# Nanobody substitutions against a SLOG family protein from Bosea

The target, a SLOG family protein from Bosea: MTTAIICGGRSYGIVPSDHAPAAYERLRADADREKARLAQILMAAVDRLGIDRMVMGDQKGADYLASSWCHEHDVPFQVYEADWRTHGDAAGPIRNLQMIKEERPMPEICIAFPGSRGTRNMVKQAQAHFLRVIPIDWTP

The starting nanobody (both chains are numbered sequentially, with no antibody numbering scheme): EVQLVESGGGLVQTGDSLRLSCAASGSNISTYPSAWFRQAPGKQRELVARVLDDGSTYYADFAKVRFTISRDTAKQTVYLQMSSLRPEDTAVYYCAVDVRFEQYWGQGTQVTVSS

Backbone model:
């Protein structure tokens, strides 16, 4: 039984809400490409790495795309919510550590799509706990 | 500065047991995640087992039944108890500790399992 943490940016696979009207078609194509890329990677994770359970945060972008993909493909998953009200700016890092320490069976792999500070924190936590980190389309 | 020294490797027969030790100096290893890795000739280094600061453990599939990771906080030592050894377990075994996002590795100890 192999559990993967899926992470990535909140804008991954999303059309920016403040775009110029003339840019919409190009931005939609970019978002569609990212969505298809994530689906391809998650399918390969199941087929080639034997991953049979996934965990992710509760943000837009990569998190949402990953949980939606798992639902559509009947892959067991768990969403970990960050408690912003209680922890403020620390909520993301605290939730990321919870995925490592509280998930059972313990995660073995962290698959990281392009993202920002939250994604870098998830990768840093995974590395510190000796998970295998697989960055997708970026270099940590 | 943390220093890790592995010992306990050697040449053994198929079916034997062996206990590897990883002695730490310079830090209290019971407060940090620790792991054993192995690397066979021509292959990539792979995780064998890890133990977190709270004592939770994880094992690679090949190790779940036959190997046990533990630590002795009084001796600042991480152990890997290996049983029912097979020729495919032949590798250099490394211990590692992550101290506040800096990883320290031992020099490795050779385990050779003959038929």
């Amino acid at each position: 039984m192999t559990t993967a943490i899926i992470c990535g940016g909140r804008s991954y696979g999303i059309v920016p809400s403040d775009h110029a009207p003339a840019a919409y078609e190009r931005l939609r194509a970019d978002a569609d490409r990212e969505k298809a890329r994530l689906a391809q990677i998650l399918m390969a994770a199941v087929d080639r790495l034997g991953i049979d359970r996934m965990v992710m945060g509760d943000q837009k972008g990569a998190d949402y795309l990953a949980s939606s993909w798992c639902h559509e493909h009947d892959v067991p998953f768990q969403v970990y919510e960050a408690d912003w009200r209680t922890h403020g700016d620390a909520a993301g890092p605290i939730r990321n550590l919870q995925m490592i320490k509280e998930e059972r069976p313990m995660p073995e792999i962290c698959i990281a799509f392009p993202g920002s500070r939250g994604t870098r924190n998830m990768v840093k936590q995974a590395q510190a706990h000796f998970l295998r980190v697989i960055p997708i389309d970026w270099t940590p | 500065e943390v220093q890790l020294v592995e010992s306990g490797g050697g040449l053994v027969q198929t079916g034997d047991s062996l206990r590897l030790s990883c002695a730490a100096s310079g830090s209290n290893i019971s407060t940090y995640p620790s792991a054993w890795f192995r690397q066979a000739p021509g292959k990539q280094r792979e995780l064998v087992a890890r133990v977190l600061d709270d004592g939770s453990t994880y094992y690679a599939d090949f190790a779940k039944v036959r190997f046990t990771i533990s630590r002795d906080t009084a001796k600042q030592t991480v152990y890997l108890q290996m049983s029912s050894l097979r020729p495919e377990d032949t590798a250099v075994y490394y211990c590692a500790v992550d101290v506040r996002f800096e990883q320290y590795w031992g020099q490795g100890t050779q385990v050779t399992v003959s038929s």

All structures and binding outcomes here were computed by a predictive model rather than measured.

## CDR3 and the target's Gln127

The first variant, Gln103Leu in the nanobody's CDR3, was predicted to impair binding severely. Gln103 had hydrogen-bonded to the backbone of target Gln127 and packed against target Phe130, whereas the variant could not be placed on the target with any confidence. Leucine is about the same size but has no amide, so the lost hydrogen bond was the likely cause. The starting design remained the incumbent, meaning the best so far.

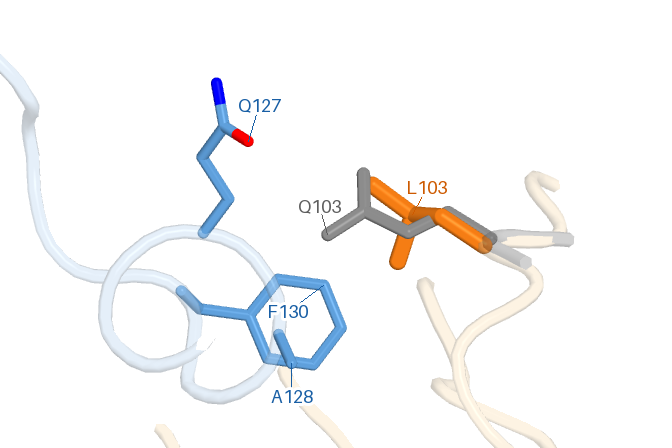
Gln103Leu laid onto the earlier design's pose near target Gln127, Ala128 and Phe130, with the old side chain gray, the new one orange and target residues blue. The close-ups each come from a single predicted structure, whose polar contacts are dashed; the discussion ignores those that don't recur across predictions.

## CDR2 and the target's loops

Arg50Tyr, in CDR2, ranked far lower than the incumbent. Arg50 had hydrogen-bonded to the backbone of target Pro107 and His129 while resting against Leu131. With tyrosine, no reliable complex emerged. A stiff, neutral ring probably could not reach backbone carbonyls the way a flexible, positively charged chain could.

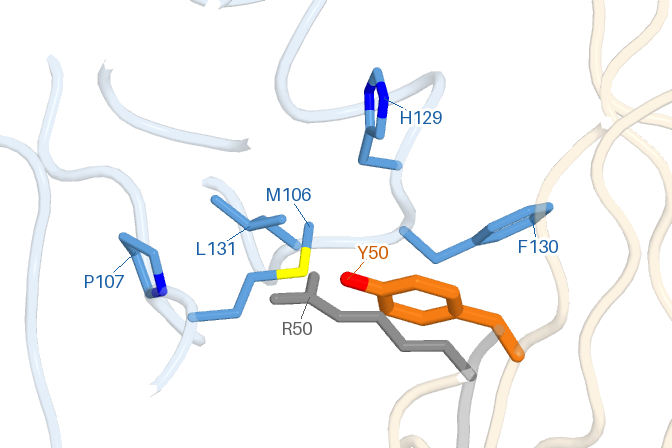
Arg50Tyr beside target Met106, Pro107, His129, Phe130 and Leu131.

Arg50His also came out far behind in the prediction, and its binding mode was likewise uncertain. Histidine can donate hydrogen bonds, but it is short and mostly uncharged, which suggested that a donor alone could not replace arginine's backbone contacts. Arg50 stayed.

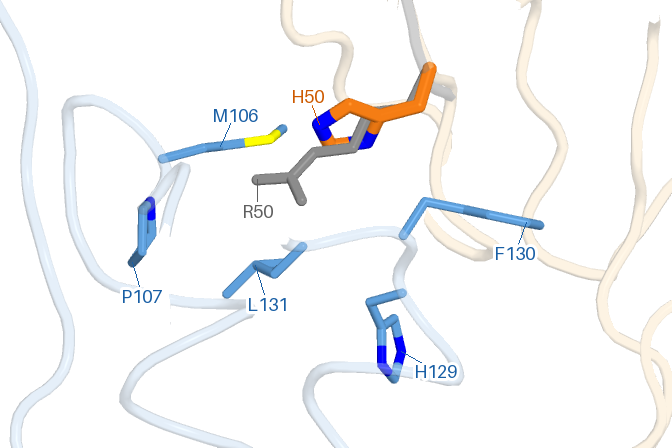
Arg50His superimposed on the earlier design's pose, with target Pro107, His129 and Leu131 among the residues drawn.

Tyr58Trp, further along CDR2, was predicted to improve binding and became the incumbent. Tyr58 had packed on target Met106 and Glu108 and hydrogen-bonded to the latter. Tryptophan kept the packing without that bond, and its broader ring may have covered the methionine and the glutamate's aliphatic stem better. An unfavorable approach between the nanobody's framework Asp61 and target Glu108, both negative, also disappeared and may have contributed.

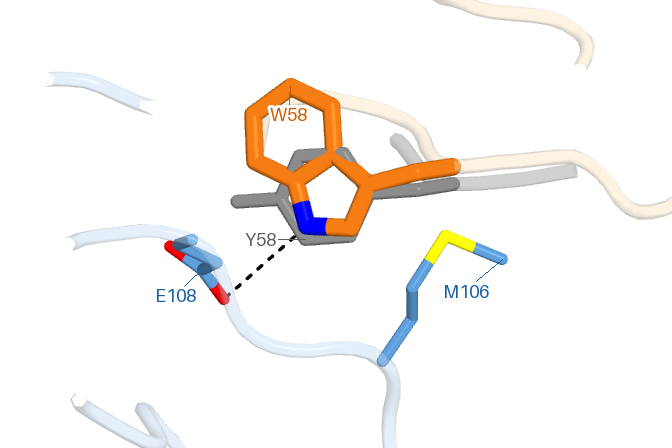
Tyr58Trp next to target Met106 and Glu108.

Asp54Trp, also in CDR2, scored far below the new incumbent and was discarded. Asp54 had only grazed target Lys101, yet the variant had no dependable pose. So faint a contact explained little. The bulky ring may have disturbed the CDR2 turn, or the negative charge near the lysine may have mattered.

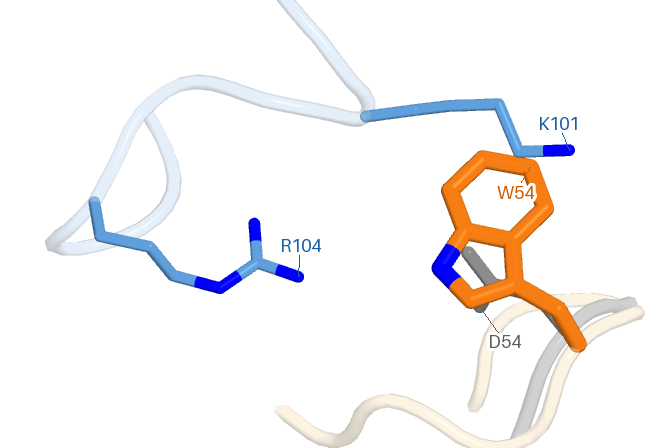
Asp54Trp overlaid on the earlier design's pose near target Lys101 and Arg104.

Back at position 50, Arg50Lys ranked higher and was carried forward alongside Trp58. Lysine retained the hydrogen bond to the backbone of target His129 but gave up arginine's bond to Pro107 and its packing on Leu131. Those losses did not explain a gain, although a slimmer side chain may have fitted more easily. Taken with tyrosine and histidine, the result pointed to a preference for a long, flexible, positive residue.

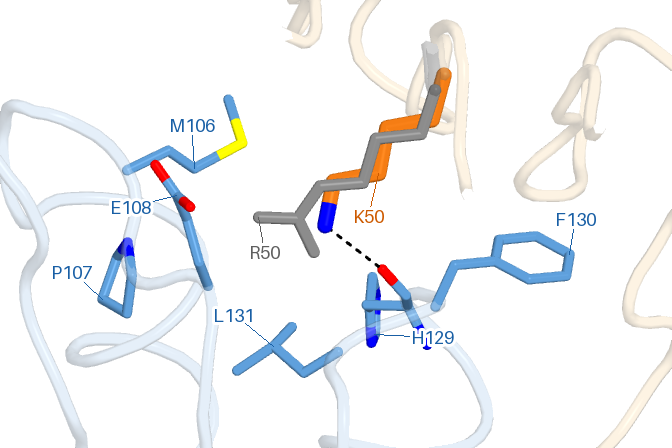
Arg50Lys among target Met106, Pro107, Glu108, His129, Phe130 and Leu131.

## CDR1 and CDR3 along target residues 124 to 130

Ala35Val, in CDR1, was predicted to be strongly deleterious, so the incumbent stood. Both alanine and valine packed on target Phe130, and the contacts gave no clear reason for the drop. One possibility was that valine's branched side chain crowded the ring or its own nanobody neighbors.

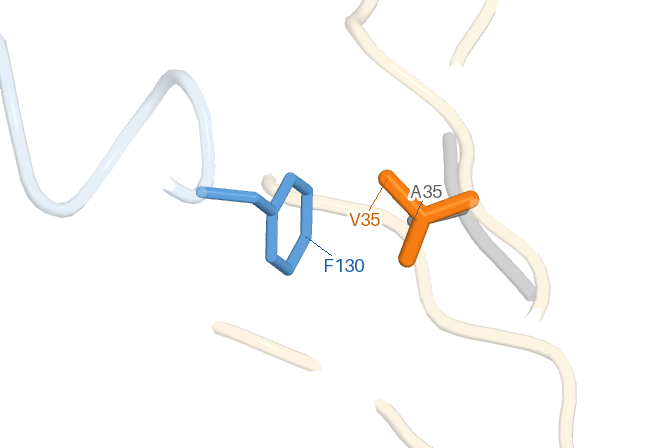
Ala35Val against target Phe130.

Pro33Thr, in the same loop, came out ahead in the prediction and joined Lys50 and Trp58 in the incumbent. In the preceding design, Pro33 had packed on target Phe130. Threonine preserved that contact, packed on target His129 as well, and hydrogen-bonded to it. Having both a methyl and a hydroxyl plausibly suited a spot where a nonpolar ring sat beside a polar one.

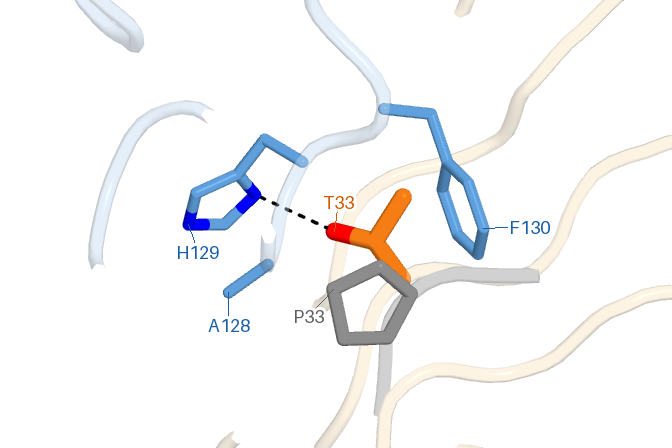
Pro33Thr with target Ala128, His129 and Phe130.

Phe101Trp, in CDR3, was predicted to be neutral and was not adopted. The nanobody's Phe101 had lain against Lys124 and Ala128 on a target helix, and tryptophan extended that contact to Gln125. Either aromatic apparently covered the useful surface, with little to gain from touching the polar glutamine.

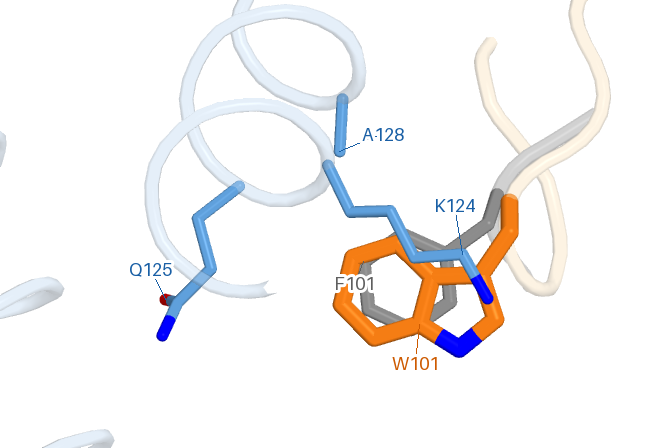
Phe101Trp alongside target Lys124, Gln125 and Ala128.

## Around the target's Met106 and Phe130

Leu52Ser, in CDR2, was predicted to impair binding sharply. Leu52 had packed on target Met106, while serine merely brushed Lys101, Met106 and His129. A small polar residue probably left the methionine poorly covered, removing a useful hydrophobic contact. The incumbent kept its leucine.

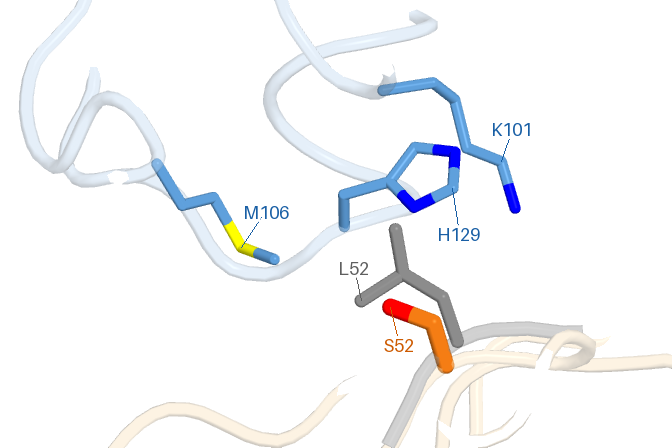
Leu52Ser near target Lys101, Met106 and His129.

Ala35Pro, in CDR1, ranked about level with the incumbent, which was retained. Proline packed on target Phe130 as alanine had, and a hydrogen bond appeared elsewhere, between nanobody Trp58 and target Glu108, without a net benefit. Since proline is also larger than alanine, valine's penalty more likely reflected shape than size alone. Proline's ring folds back onto the backbone instead of branching outward.

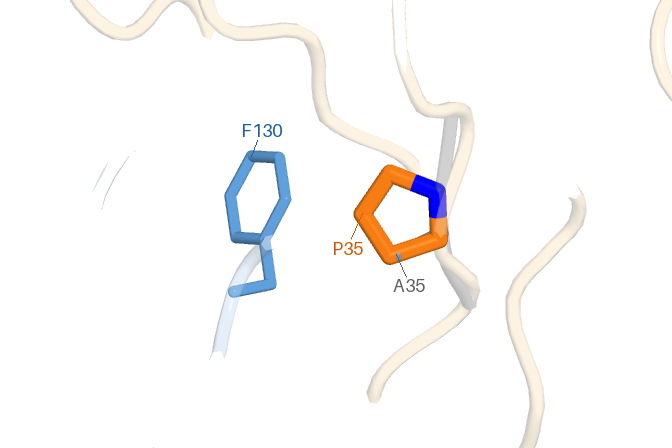
Ala35Pro against target Phe130.

Ser56Ile, in CDR2, scored neither clearly above nor below the incumbent and was left out. In the incumbent, Ser56 made only glancing contact with target Arg104 and Met106, whereas isoleucine packed on Met106. With nanobody Leu52 and Trp58 already against that methionine, further hydrophobic cover may have been redundant.

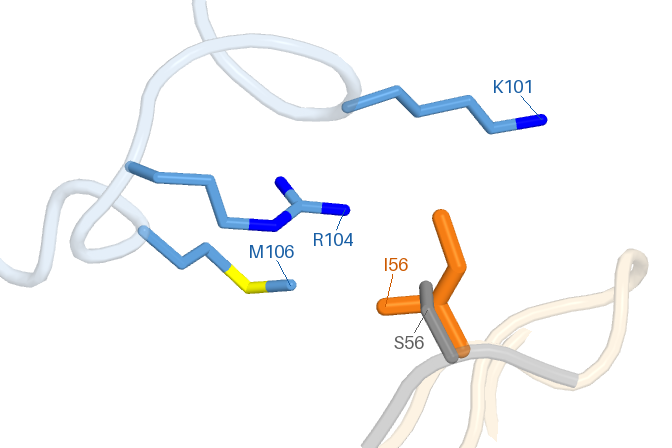
Ser56Ile near target Lys101, Arg104 and Met106.

Val97Ile, in CDR3, made no appreciable difference to predicted binding, and valine stayed. Both residues only skimmed target Phe130, so the extra carbon seemed to find nothing useful to pack against.

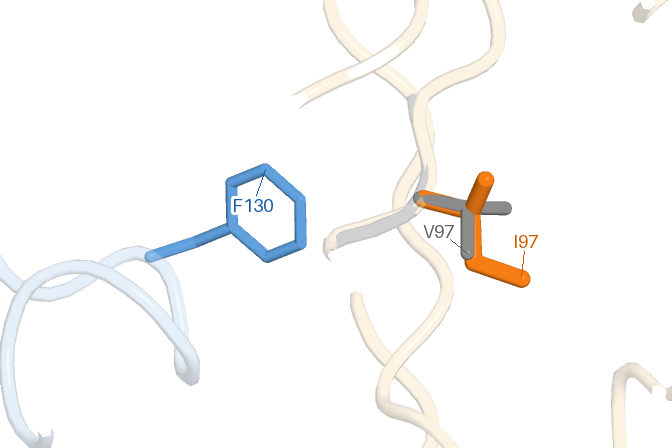
Val97Ile near target Phe130.

Ser34Thr, in CDR1, was predicted to be neutral too and was not kept. Serine had been marginally in touch with target Phe130, and threonine made no consistent contact with the target. Although its neighbors at 33 and 35 both met Phe130, this side chain probably faced away, as alternate residues in a strand do.

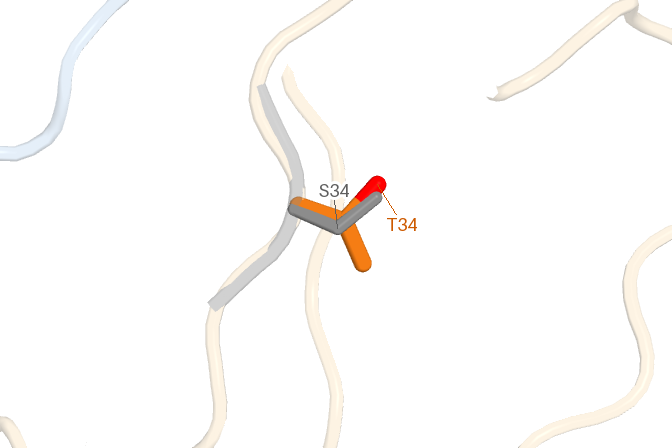
Ser34Thr, with no target residue close enough to be drawn.

## CDR2 at the target's Glu108 and Lys101

Trp58Tyr, which restored the starting residue in the current incumbent, ranked lower. Tyrosine packed on target Met106 and Glu108 as tryptophan had, and it regained the hydrogen bond to Glu108. Tryptophan had now been preferred in both backgrounds, suggesting that the larger ring was worth more than that bond. Trp58 remained.

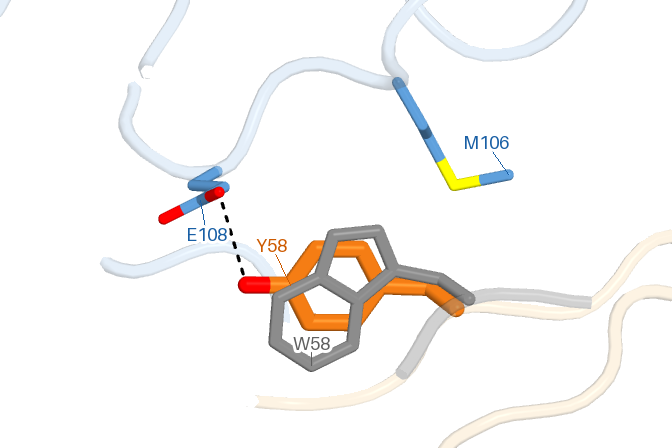
Trp58Tyr next to target Met106 and Glu108.

Asp53Ser, in CDR2, came out behind in the prediction, leaving the incumbent unchanged. Asp53 had formed a salt bridge with target Lys101, which serine replaced with a hydrogen bond. The lysine still had a partner, so the loss of the complementary charge was the likely cost.

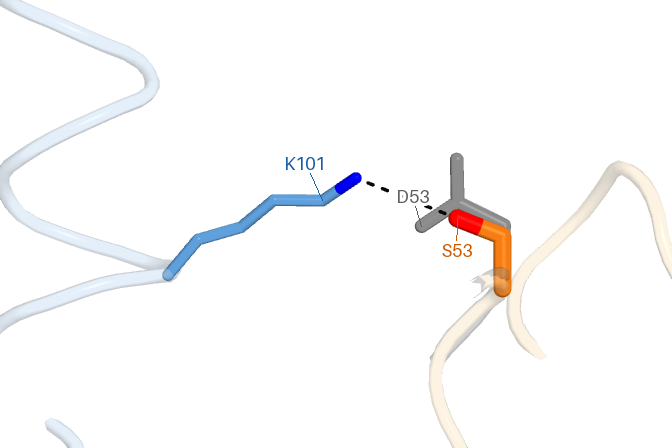
Asp53Ser facing target Lys101.

## The whole interface

The best design overall carried Pro33Thr, Arg50Lys and Tyr58Trp. It ranked far higher than the starting nanobody, and its interface was modelled with confidence.

Its sequence: EVQLVESGGGLVQTGDSLRLSCAASGSNISTYTSAWFRQAPGKQRELVAKVLDDGSTWYADFAKVRFTISRDTAKQTVYLQMSSLRPEDTAVYYCAVDVRFEQYWGQGTQVTVSS

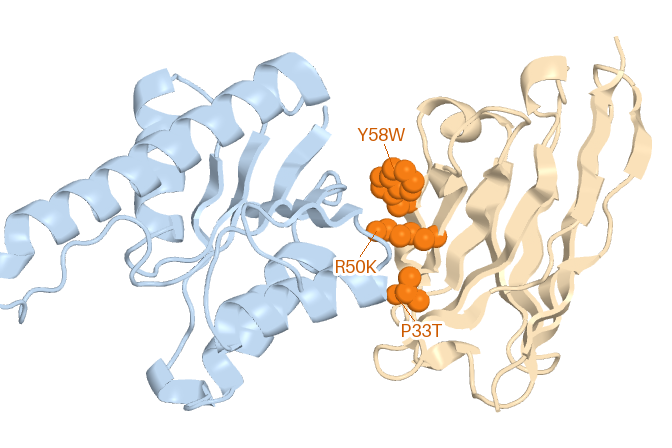
The whole final complex, with the target pale blue, the nanobody pale orange and the side chains that differ from the start as orange spheres.

The predictions favored a close fit around target Phe130, which was met by nanobody Thr33, Ala35, Phe37, Ala96, Asp98 and Gln103, although positions 37, 96 and 98 were never varied. Position 35 accepted alanine or proline. Next to this cluster, the preferred residues were hydrogen-bonding ones: threonine at 33 for target His129, lysine at 50 for the His129 backbone, and glutamine at 103 for the Gln127 backbone.

Target Met106 was best served by hydrophobic cover from leucine at 52 and tryptophan at 58, and target Lys101 by a negative charge at 53. Either phenylalanine or tryptophan at nanobody position 101 suited the helix bearing Lys124 and Ala128.

The changes to avoid, according to the predictions, were valine at 35, tyrosine or histidine at 50, serine at 52 or 53, tryptophan at 54, a return to tyrosine at 58 and leucine at 103. The larger side chains tried at 34, 56, 97 and 101 brought no predicted gain, even where they added contact.